Engineer: The target is a beta/gamma crystallin domain-containing protein from Kitasatospora: MSGANAVDRVDCGTRNDFAKVYNYGYGGRLCFANDGWMAVRIYNVDRIDAGNNRVVTYLGGGLGSWTVFNWEQYDFNSNQGHQVMMYDINLSRW

The starting antibody Fv, numbered sequentially along each chain, is: VH: QVQLKQSGPGLVQPSQSLSITCTVSGFSLTDYDIHWVRQSPGKGLEWLGLIPEEDYTRYSPAFISRLSISEDNSKSQVFFKMNSLQADDTAIYFCARDEYDVEDIKIDYWGQGTSVTVSS VL: DIVMTQSQKFMSTTVGDRVSITCKASQNVGNKVAWYQQKPGQSPKLLIYSASTRHTGVPDRFTGSGSGTDFTLTISNMQSEDLADYFCQQMYKSYPYTFGGGTKLEIK

In silico complex, binder last:
């Protein structure tokens, strides 16, 4: 059913294959798994590691829709010069 | 202290538009979502939509074709507009603040409500 | 859309009683349920969020419980000021964030 699949927030543990969001100066870590969509409000995001997911998200501050592909990373401090706000997360294996 | 103050009650003719302003104080719109909810005797409480920032809005599917939510953070105001009102849109319309963290939602402060009557 | 069902629209009670109000979700919503109190002419007031966490200032006679699909708001030692309408709401992952139909507590 379209929209019935939902992302889950999961314990990061020691796994690398989850989508991982670092925030609050890399002191915070949030992990997400399973294909689907989930509303979030994640503040002070430093970096997204996609793991084994295609991550699509909506970022605040005029950045809008953002994609991080499987096994890639995007660091907002390095590339944008600041942390960002994240409003949703969509995961797919493709 | 946190306050959400809504524009006053309205009488709306059928097929016209409804506009409500929610003016907030005691917090910044950049840090919180504002939700819109209406309440009617026949349908109870209905979630209409939300806005965390001016470029991001989400709407209930039932209202998306005629509802627009916007904000002006410099004035601490959120604007609600709904088009093509009919009699069954008669309700009390609320704005409410959401303390939203990761996946956890807490709608803790509500405006006083705006009573809207759509007369035929 | 997730449907939230409060099967009792009205419940009769007396001061000092223990009252339980139920809410059933049409699918698993984890613990993403809030409860609100509403008195005539007033806006809803948050009582419980995350199924069982009391909001600041809410008396401890209000207890939320449940997870998944079945949720309960319990009022122990019912007081006259507790006579009101009570609503549940789910806020599970995707929009819309739907409400139950409400339960009105009345004096017996």
């Amino acid at each position: 059913m379209s929209g019935a699949n939902a992302v889950d927030r999961v314990d990061c543990g020691t796994r690398n294959d989850f989508a991982k969001v670092y925030n609050y100066g890399y002191g915070g870590r949030l992990c997400f798994a399973n294909d689907g969509w989930m509303a979030v409000r994640i503040y002070n995001v430093d970096r997204i590691d996609a793991g084994n997911n295609r991550v699509v998200t909506y970022l605040g501050g005029g950045l809008g829709s953002w994609t991080v592909f499987n096994w890639e990373q995007y660091d907002f401090n390095s590339n944008q010069g600041h942390q960002v706000m994240m409003y949703d997360i969509n995961l797919s294996r493709w | 202290q946190v306050q959400l103050k809504q524009s006053g009650p309205g009488l709306v003719q059928p097929s016209q538009s409804l506009s409500i302003t929610c003016t907030v104080s005691g917090f910044s719109l950049t840090d919180y979502d504002i939700h819109w909810v209406r309440q009617s005797p026949g349908k109870g409480l209905e979630w209409l939509g939300l806005i965390p920032e001016e470029d991001y809005t989400r709407y209930s599917p039932a209202f998306i074709s005629r509802l627009s939510i916007s904000e002006d953070n410099s004035k601490s105001q959120v604007f609600f507009k709904m088009n093509s009102l009919q009699a069954d849109d008669t309700a009390i319309y609320f704005c409410a603040r959401d303390e939203y963290d990761v996946e956890d939602i807490k709608i803790d402060y509500w405006g006083q409500g705006t009573s809207v009557t759509v007369s035929s | 859309d997730i449907v939230m069902t409060q099967s009792q629209k009205f419940m009769s009670t007396t001061v000092g009683d223990r009252v339980s109000i139920t809410c059933k979700a049409s699918q698993n919503v984890g613990n993403k349920v809030a409860w609100y109190q509403q008195k005539p002419g007033q806006s809803p007031k948050l009582l419980i969020y995350s199924a069982s966490t009391r909001h600041t200032g809410v008396p401890d006679r209000f207890t939320g419980s449940g997870s998944g699909t079945d949720f309960t708001l319990t009022i122990s030692n019912m007081q006259s000021e507790d006579l009101a309408d009570y609503f549940c709401q789910q806020m599970y992952k995707s929009y819309p964030y739907t409400f139950g139909g409400g339960t009105k507590l009345e004096i017996k």

Analyst: Every structure and outcome here is a computed prediction, not a laboratory measurement.

Engineer: With H: and L: marking the antibody's heavy and light chains, and target residues unprefixed, what does H:D31->V + H:L50->Q + H:V102->D do?

Analyst: It is expected to reduce affinity sharply. Originally H:D31 grazes Y43, H:L50 grazes R41, and H:V102 rests against R9 and L30 while sharing a backbone hydrogen bond with R41. The variant cannot be placed reliably on the target. A charge beside L30 may be costly, but no single substitution can be blamed.

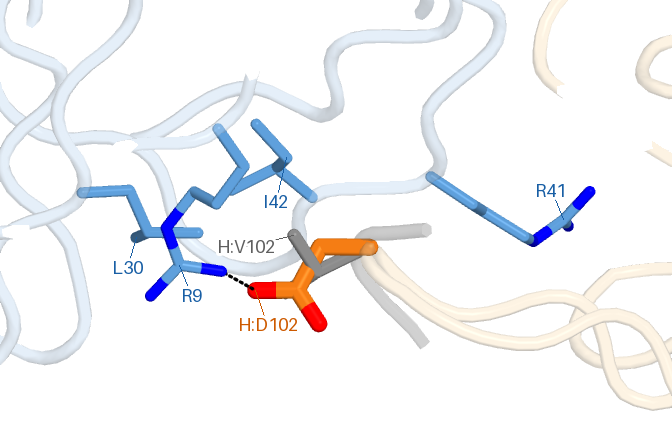
H:V102->D near R9, L30, R41 and I42, with the old side chain gray, the new one orange and target residues blue. Throughout, dashed lines are the polar contacts of just the one model drawn; the text follows the consensus of the predictions, so the two can differ.

Engineer: What about H:L50->I alone?

Analyst: This is expected to enhance affinity, and it becomes the best design so far. Either side chain only brushes R41. Nearby, H:E53 switches its hydrogen bond from Y87 to Y58, and H:Y56 gains contact with D88, so the effect may be an indirect adjustment of CDR-H2.

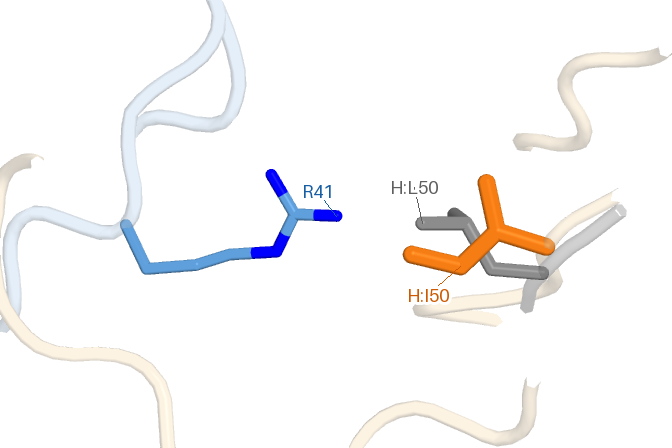
H:L50->I beside R41.

Engineer: On that design, how does H:Y100->R in CDR-H3 fare?

Analyst: It is expected to reduce affinity. Tyrosine lies against A39, V40 and R41. Arginine keeps the hydrogen bond to the A39 backbone but loses the packing there and the backbone bond to Y43. CDR-H1 gains bonds while CDR-L3 loses contacts with A39 and W37. A flexible cation beside R41 probably replaces a ring poorly.

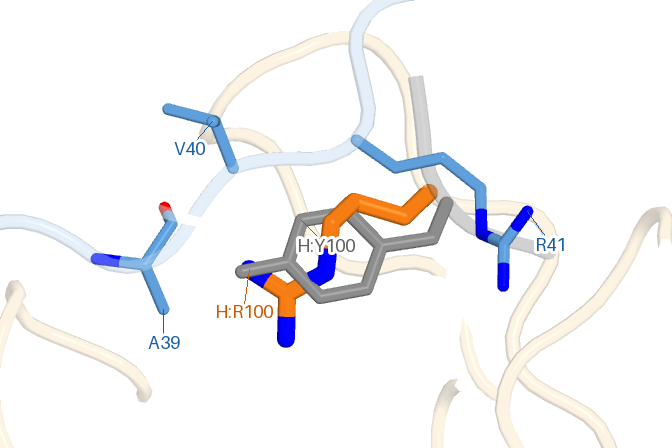
H:Y100->R with A39, V40 and R41.

Engineer: And H:Y100->F?

Analyst: Phenylalanine is expected to enhance affinity and joins H:I50 in the best design so far. It gives up the hydrogen bond to A39 but still covers A39, V40 and R41 and bonds to Y43 through its backbone. The ring seems to be what matters, and the hydroxyl may not repay the cost of shedding water.

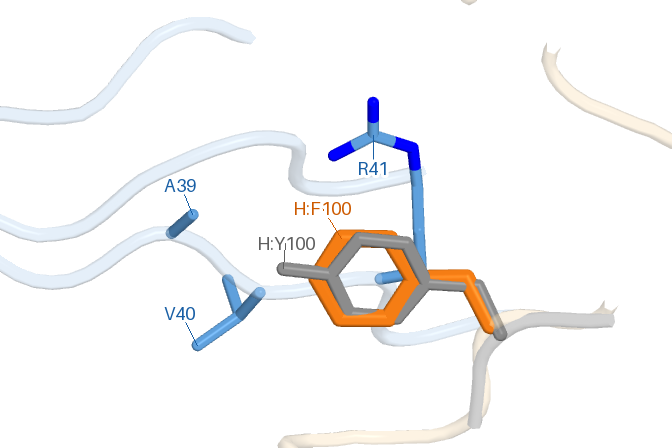
H:Y100->F with A39, V40 and R41.

Engineer: What happens with H:P52->I in CDR-H2?

Analyst: That is expected to reduce affinity. Both residues sit against R41 and Y87, so direct contacts do not explain it. H:E53 moves its hydrogen bond from Y58 back to Y87, suggesting that proline's rigidity helps shape the loop.

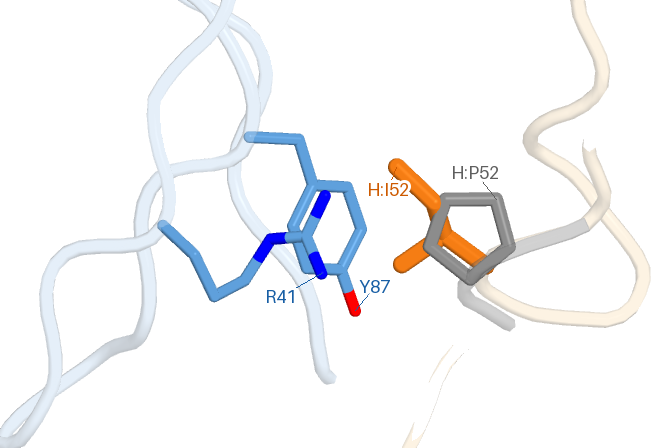
H:P52->I with R41 and Y87.

Engineer: How about H:F100->L?

Analyst: Expect it to reduce affinity greatly. Leucine holds on to R41 but loses A39, V40 and the backbone bond to Y43, and the salt bridge from H:E103 to R9 disappears too. Hydrophobicity alone apparently cannot replace a broad, flat ring.

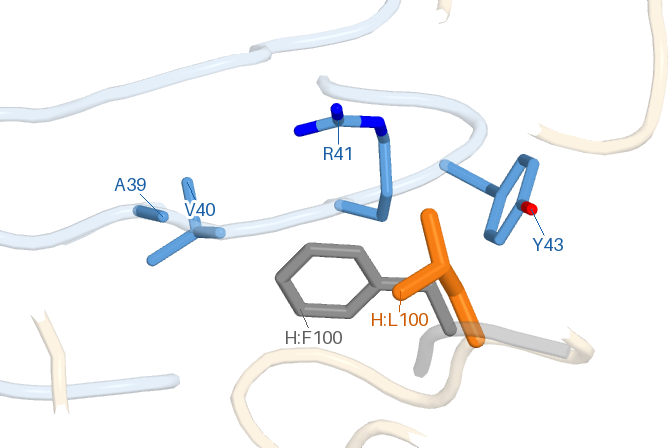
H:F100->L with A39, V40, R41 and Y43.

Engineer: What does H:Y56->F do in CDR-H2?

Analyst: It is expected to reduce affinity. The ring still meets Y58 and Y87, but its contact and hydrogen bond with D88 vanish, as does the bond from H:E53 to Y58. Unlike the hydroxyl at H:100, this one has a charged partner and appears to be useful.

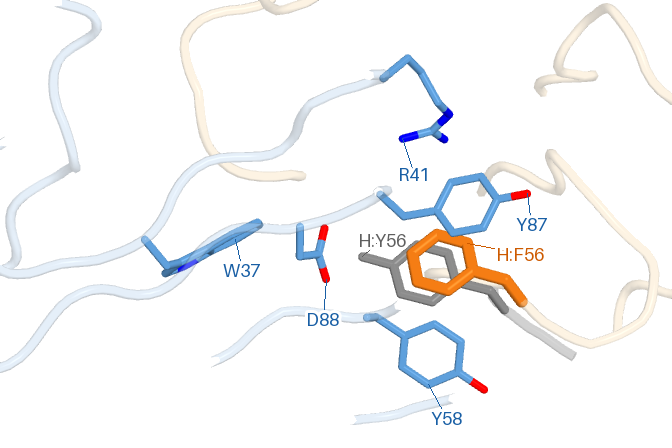
H:Y56->F with Y58, Y87, D88 and nearby W37 and R41.

Engineer: And H:F100->A?

Analyst: This design is expected to reduce affinity steeply. Alanine retains R41 and the backbone bond to Y43 but cannot reach A39 or V40. H:P52 also loses R41 and H:E53 its bond to Y58, so the ring may support the neighboring loop as well.

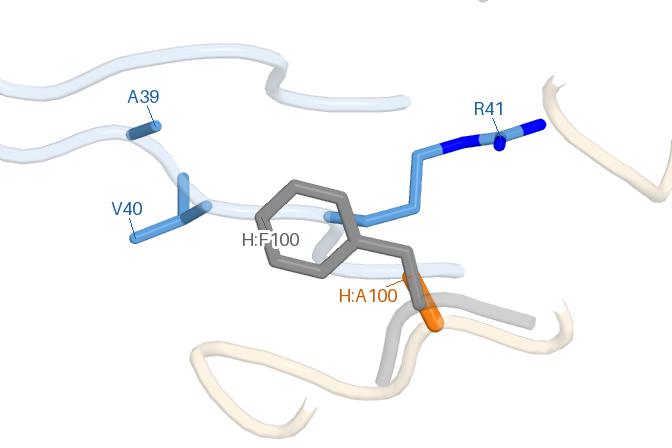
H:F100->A with A39, V40 and R41.

Engineer: Elsewhere in CDR-H3, what about H:E103->F?

Analyst: It is expected to reduce affinity by a wide margin. Glutamate lies along R9 and M38 and forms a salt bridge with R9. Phenylalanine adds contacts with L30, F32 and V40, but the salt bridge goes and H:V102 loses L30. The wider hydrophobic contact seemingly cannot make up for the lost charge pair and the disturbed neighbor.

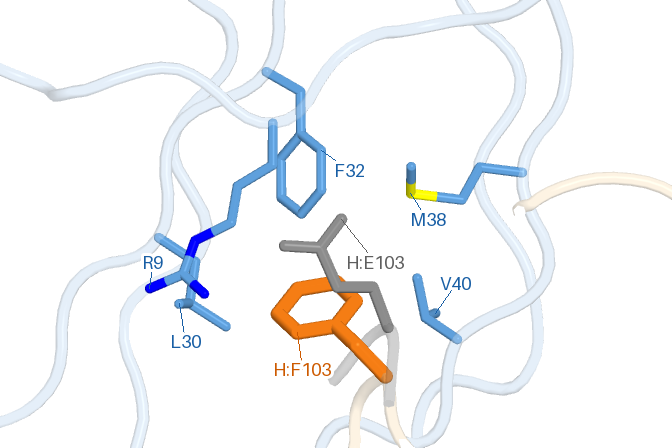
H:E103->F with R9, L30, F32, M38 and V40.

Engineer: How does H:P52->E compare?

Analyst: Glutamate is expected to reduce affinity. It keeps proline's contacts with R41 and Y87 and even adds a salt bridge to R41. Yet H:E53 trades Y58 for Y87, just as with isoleucine, which again suggests that loop shape matters more here than an extra interaction.

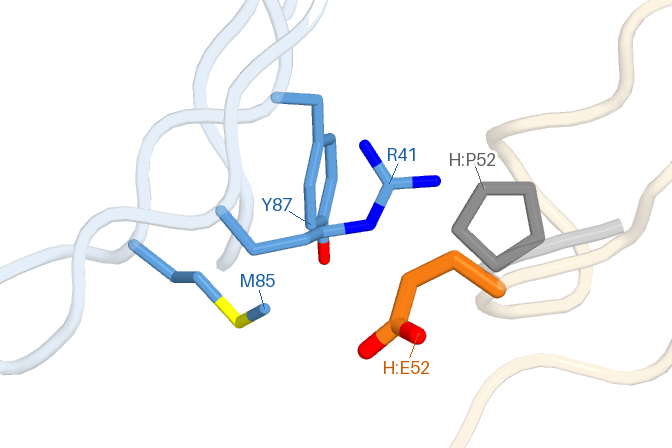
H:P52->E with R41, M85 and Y87.

Engineer: What about H:Y32->H in CDR-H1?

Analyst: Predicted affinity is essentially unchanged, so the best design so far stands. Tyrosine has no consistent contact with the target and histidine only skims R41, which fits a peripheral position.

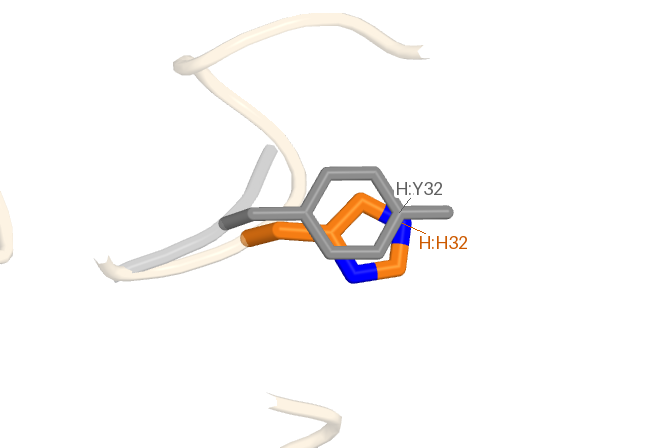
H:Y32->H, with no target residue close enough to draw.

Engineer: And H:I50->K?

Analyst: Lysine is expected to reduce affinity severely. It grazes A39 in place of R41, while H:P52 loses R41, L:K93 its backbone bond with A39, and L:S94 its contact with W37. H:D31 gains a bond to Y43, but a positive charge near R41 plausibly unsettles both chains.

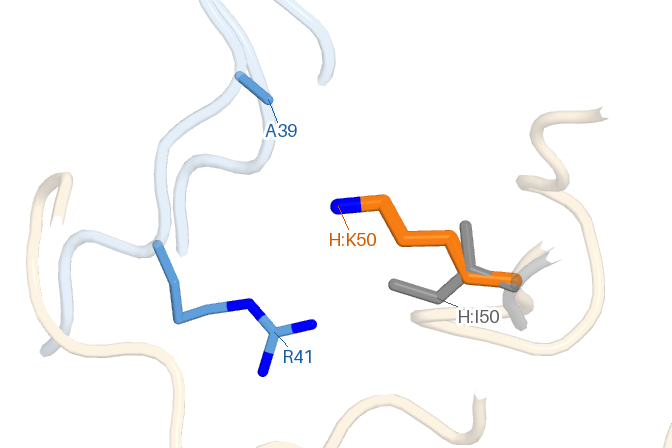
H:I50->K with A39 and R41.

Engineer: What does H:V102->F do?

Analyst: It is expected to reduce affinity markedly. The ring keeps R9 and L30 and reaches I42, but the backbone hydrogen bond with R41 is gone, and H:E103 no longer nestles against R9. The bulk probably pushes CDR-H3 out of position.

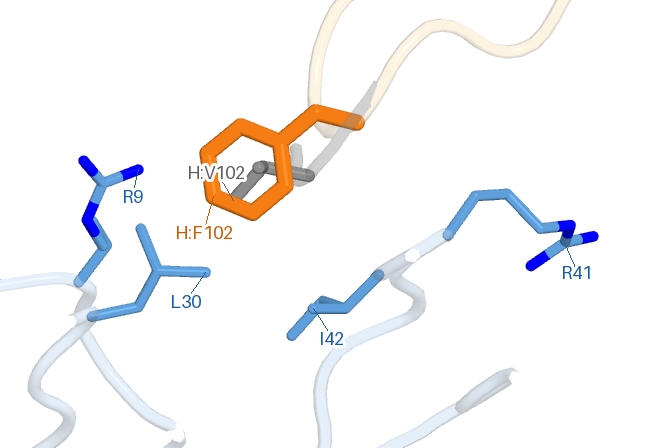
H:V102->F with R9, L30, R41 and I42.

Engineer: In CDR-L3, how does L:S94->I fare?

Analyst: It is expected to leave affinity about the same and is not kept. Serine touches W37, and isoleucine adds A4 and A6. There is room for a larger side chain, but nonpolar contact with this target loop seems to earn little.

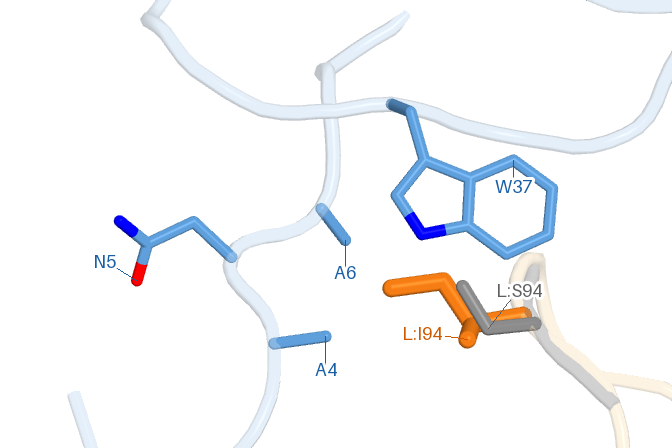
L:S94->I with A4, N5, A6 and W37.

Engineer: What about H:D31->Q + H:D33->G + L:K93->R?

Analyst: Together they are expected to reduce affinity drastically, and no dependable bound arrangement emerges. Beforehand, H:D31 grazes Y43 and H:D33 forms a salt bridge with R41. L:K93 pairs with D8, touches A6 and M38, and bonds to the backbones of V7 and A39. Glycine cannot pair with R41, and arginine may not fit lysine's site, but their effects cannot be separated.

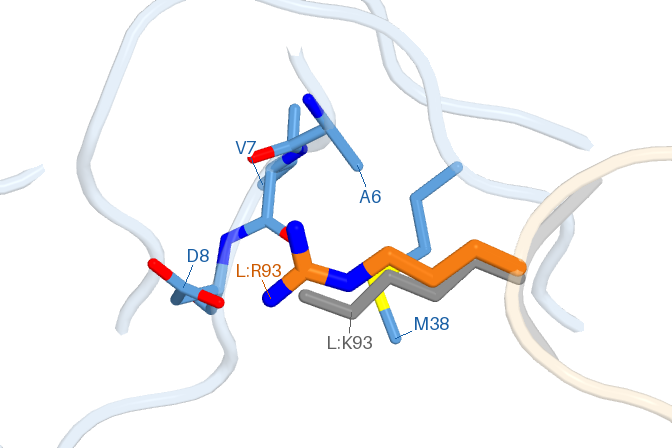
L:K93->R laid onto the earlier design's pose, with A6, V7, D8 and M38.

Engineer: And H:F100->I?

Analyst: Isoleucine is expected to reduce affinity substantially. Like alanine, it keeps R41 and the backbone bond to Y43 but loses A39 and V40, consistent with this surface preferring an aromatic ring.

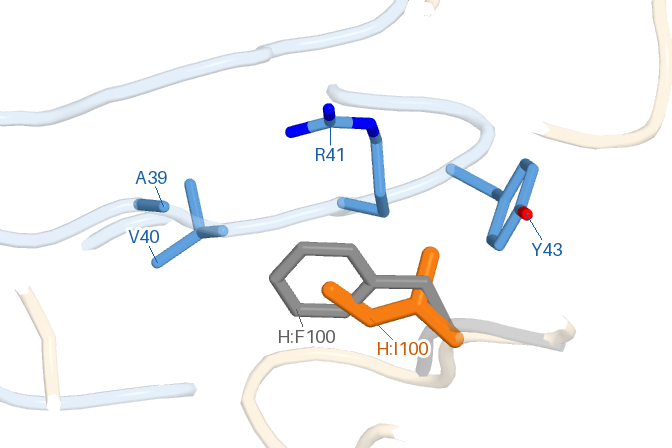
H:F100->I with A39, V40, R41 and Y43.

Engineer: What does H:Y32->H + H:V102->I + L:S94->Q do?

Analyst: The combination is expected to enhance affinity, and all three are kept. H:H32, like tyrosine, makes no lasting contact. H:I102 preserves valine's contacts with R9 and L30 and its backbone bond with R41. L:Q94 keeps W37, adds A6, and hydrogen-bonds to the backbones of A4, N5 and W37, which suits an amide side chain. H:Y32->H alone was neutral, pointing toward the other two, but neither is isolated.

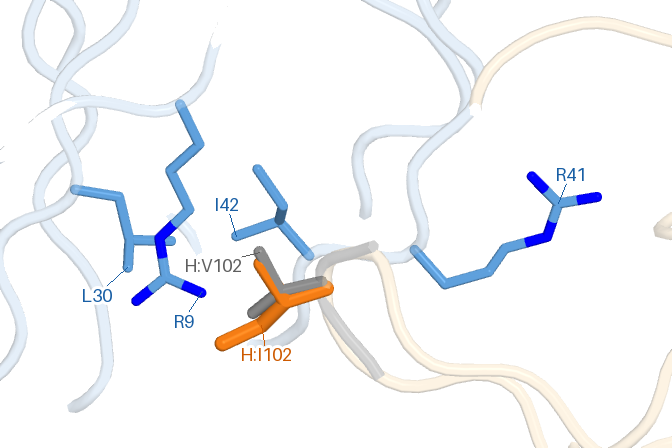
H:V102->I with R9, L30, R41 and I42.

Engineer: Which design is best overall?

Analyst: That last one, carrying H:Y32->H + H:L50->I + H:Y100->F + H:V102->I + L:S94->Q. Its interface is confidently modelled, and it is expected to enhance affinity greatly over the start. Its sequence is: VH: QVQLKQSGPGLVQPSQSLSITCTVSGFSLTDHDIHWVRQSPGKGLEWLGIIPEEDYTRYSPAFISRLSISEDNSKSQVFFKMNSLQADDTAIYFCARDEFDIEDIKIDYWGQGTSVTVSS VL: DIVMTQSQKFMSTTVGDRVSITCKASQNVGNKVAWYQQKPGQSPKLLIYSASTRHTGVPDRFTGSGSGTDFTLTISNMQSEDLADYFCQQMYKQYPYTFGGGTKLEIK

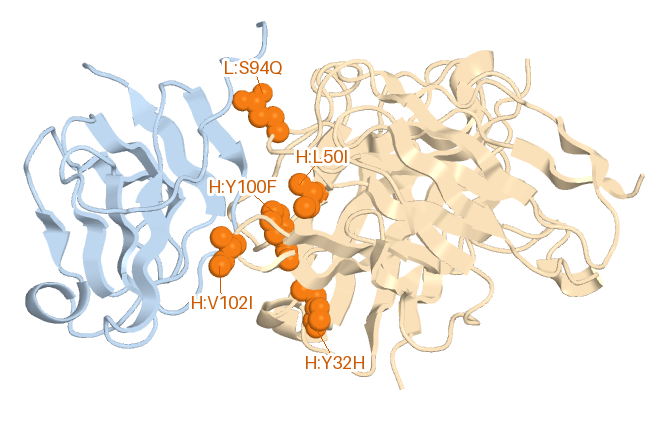
The final complex, with the target pale blue, the binder pale orange and side chains that differ from the start as orange spheres.

Engineer: So what does this target want from a binder?

Analyst: The predictions favor a close fit around the stretch from W37 to Y43, centered on R41. That means an aromatic ring at H:100, preferably phenylalanine, across A39, V40 and R41, and valine or isoleucine at H:102, meeting R9 and L30 while its backbone bonds with R41. Behind them, isoleucine suits H:50 and proline H:52.

Around that core, the favored design pairs charges: H:D33 with R41, H:E103 with R9, H:R58 with D88 and L:K93 with D8, though only H:E103 is changed on its own. Tyrosine at H:56 covers Y58 and Y87 and offers its hydroxyl to D88. By W37, it has L:Y95 for packing and L:Q94 for backbone hydrogen bonds.

The predictions disfavor positive charges at H:50 or H:100, aliphatic side chains at H:100, and phenylalanine at H:56, H:102 or H:103. Added contacts tend not to help when they cost an existing salt bridge or backbone bond.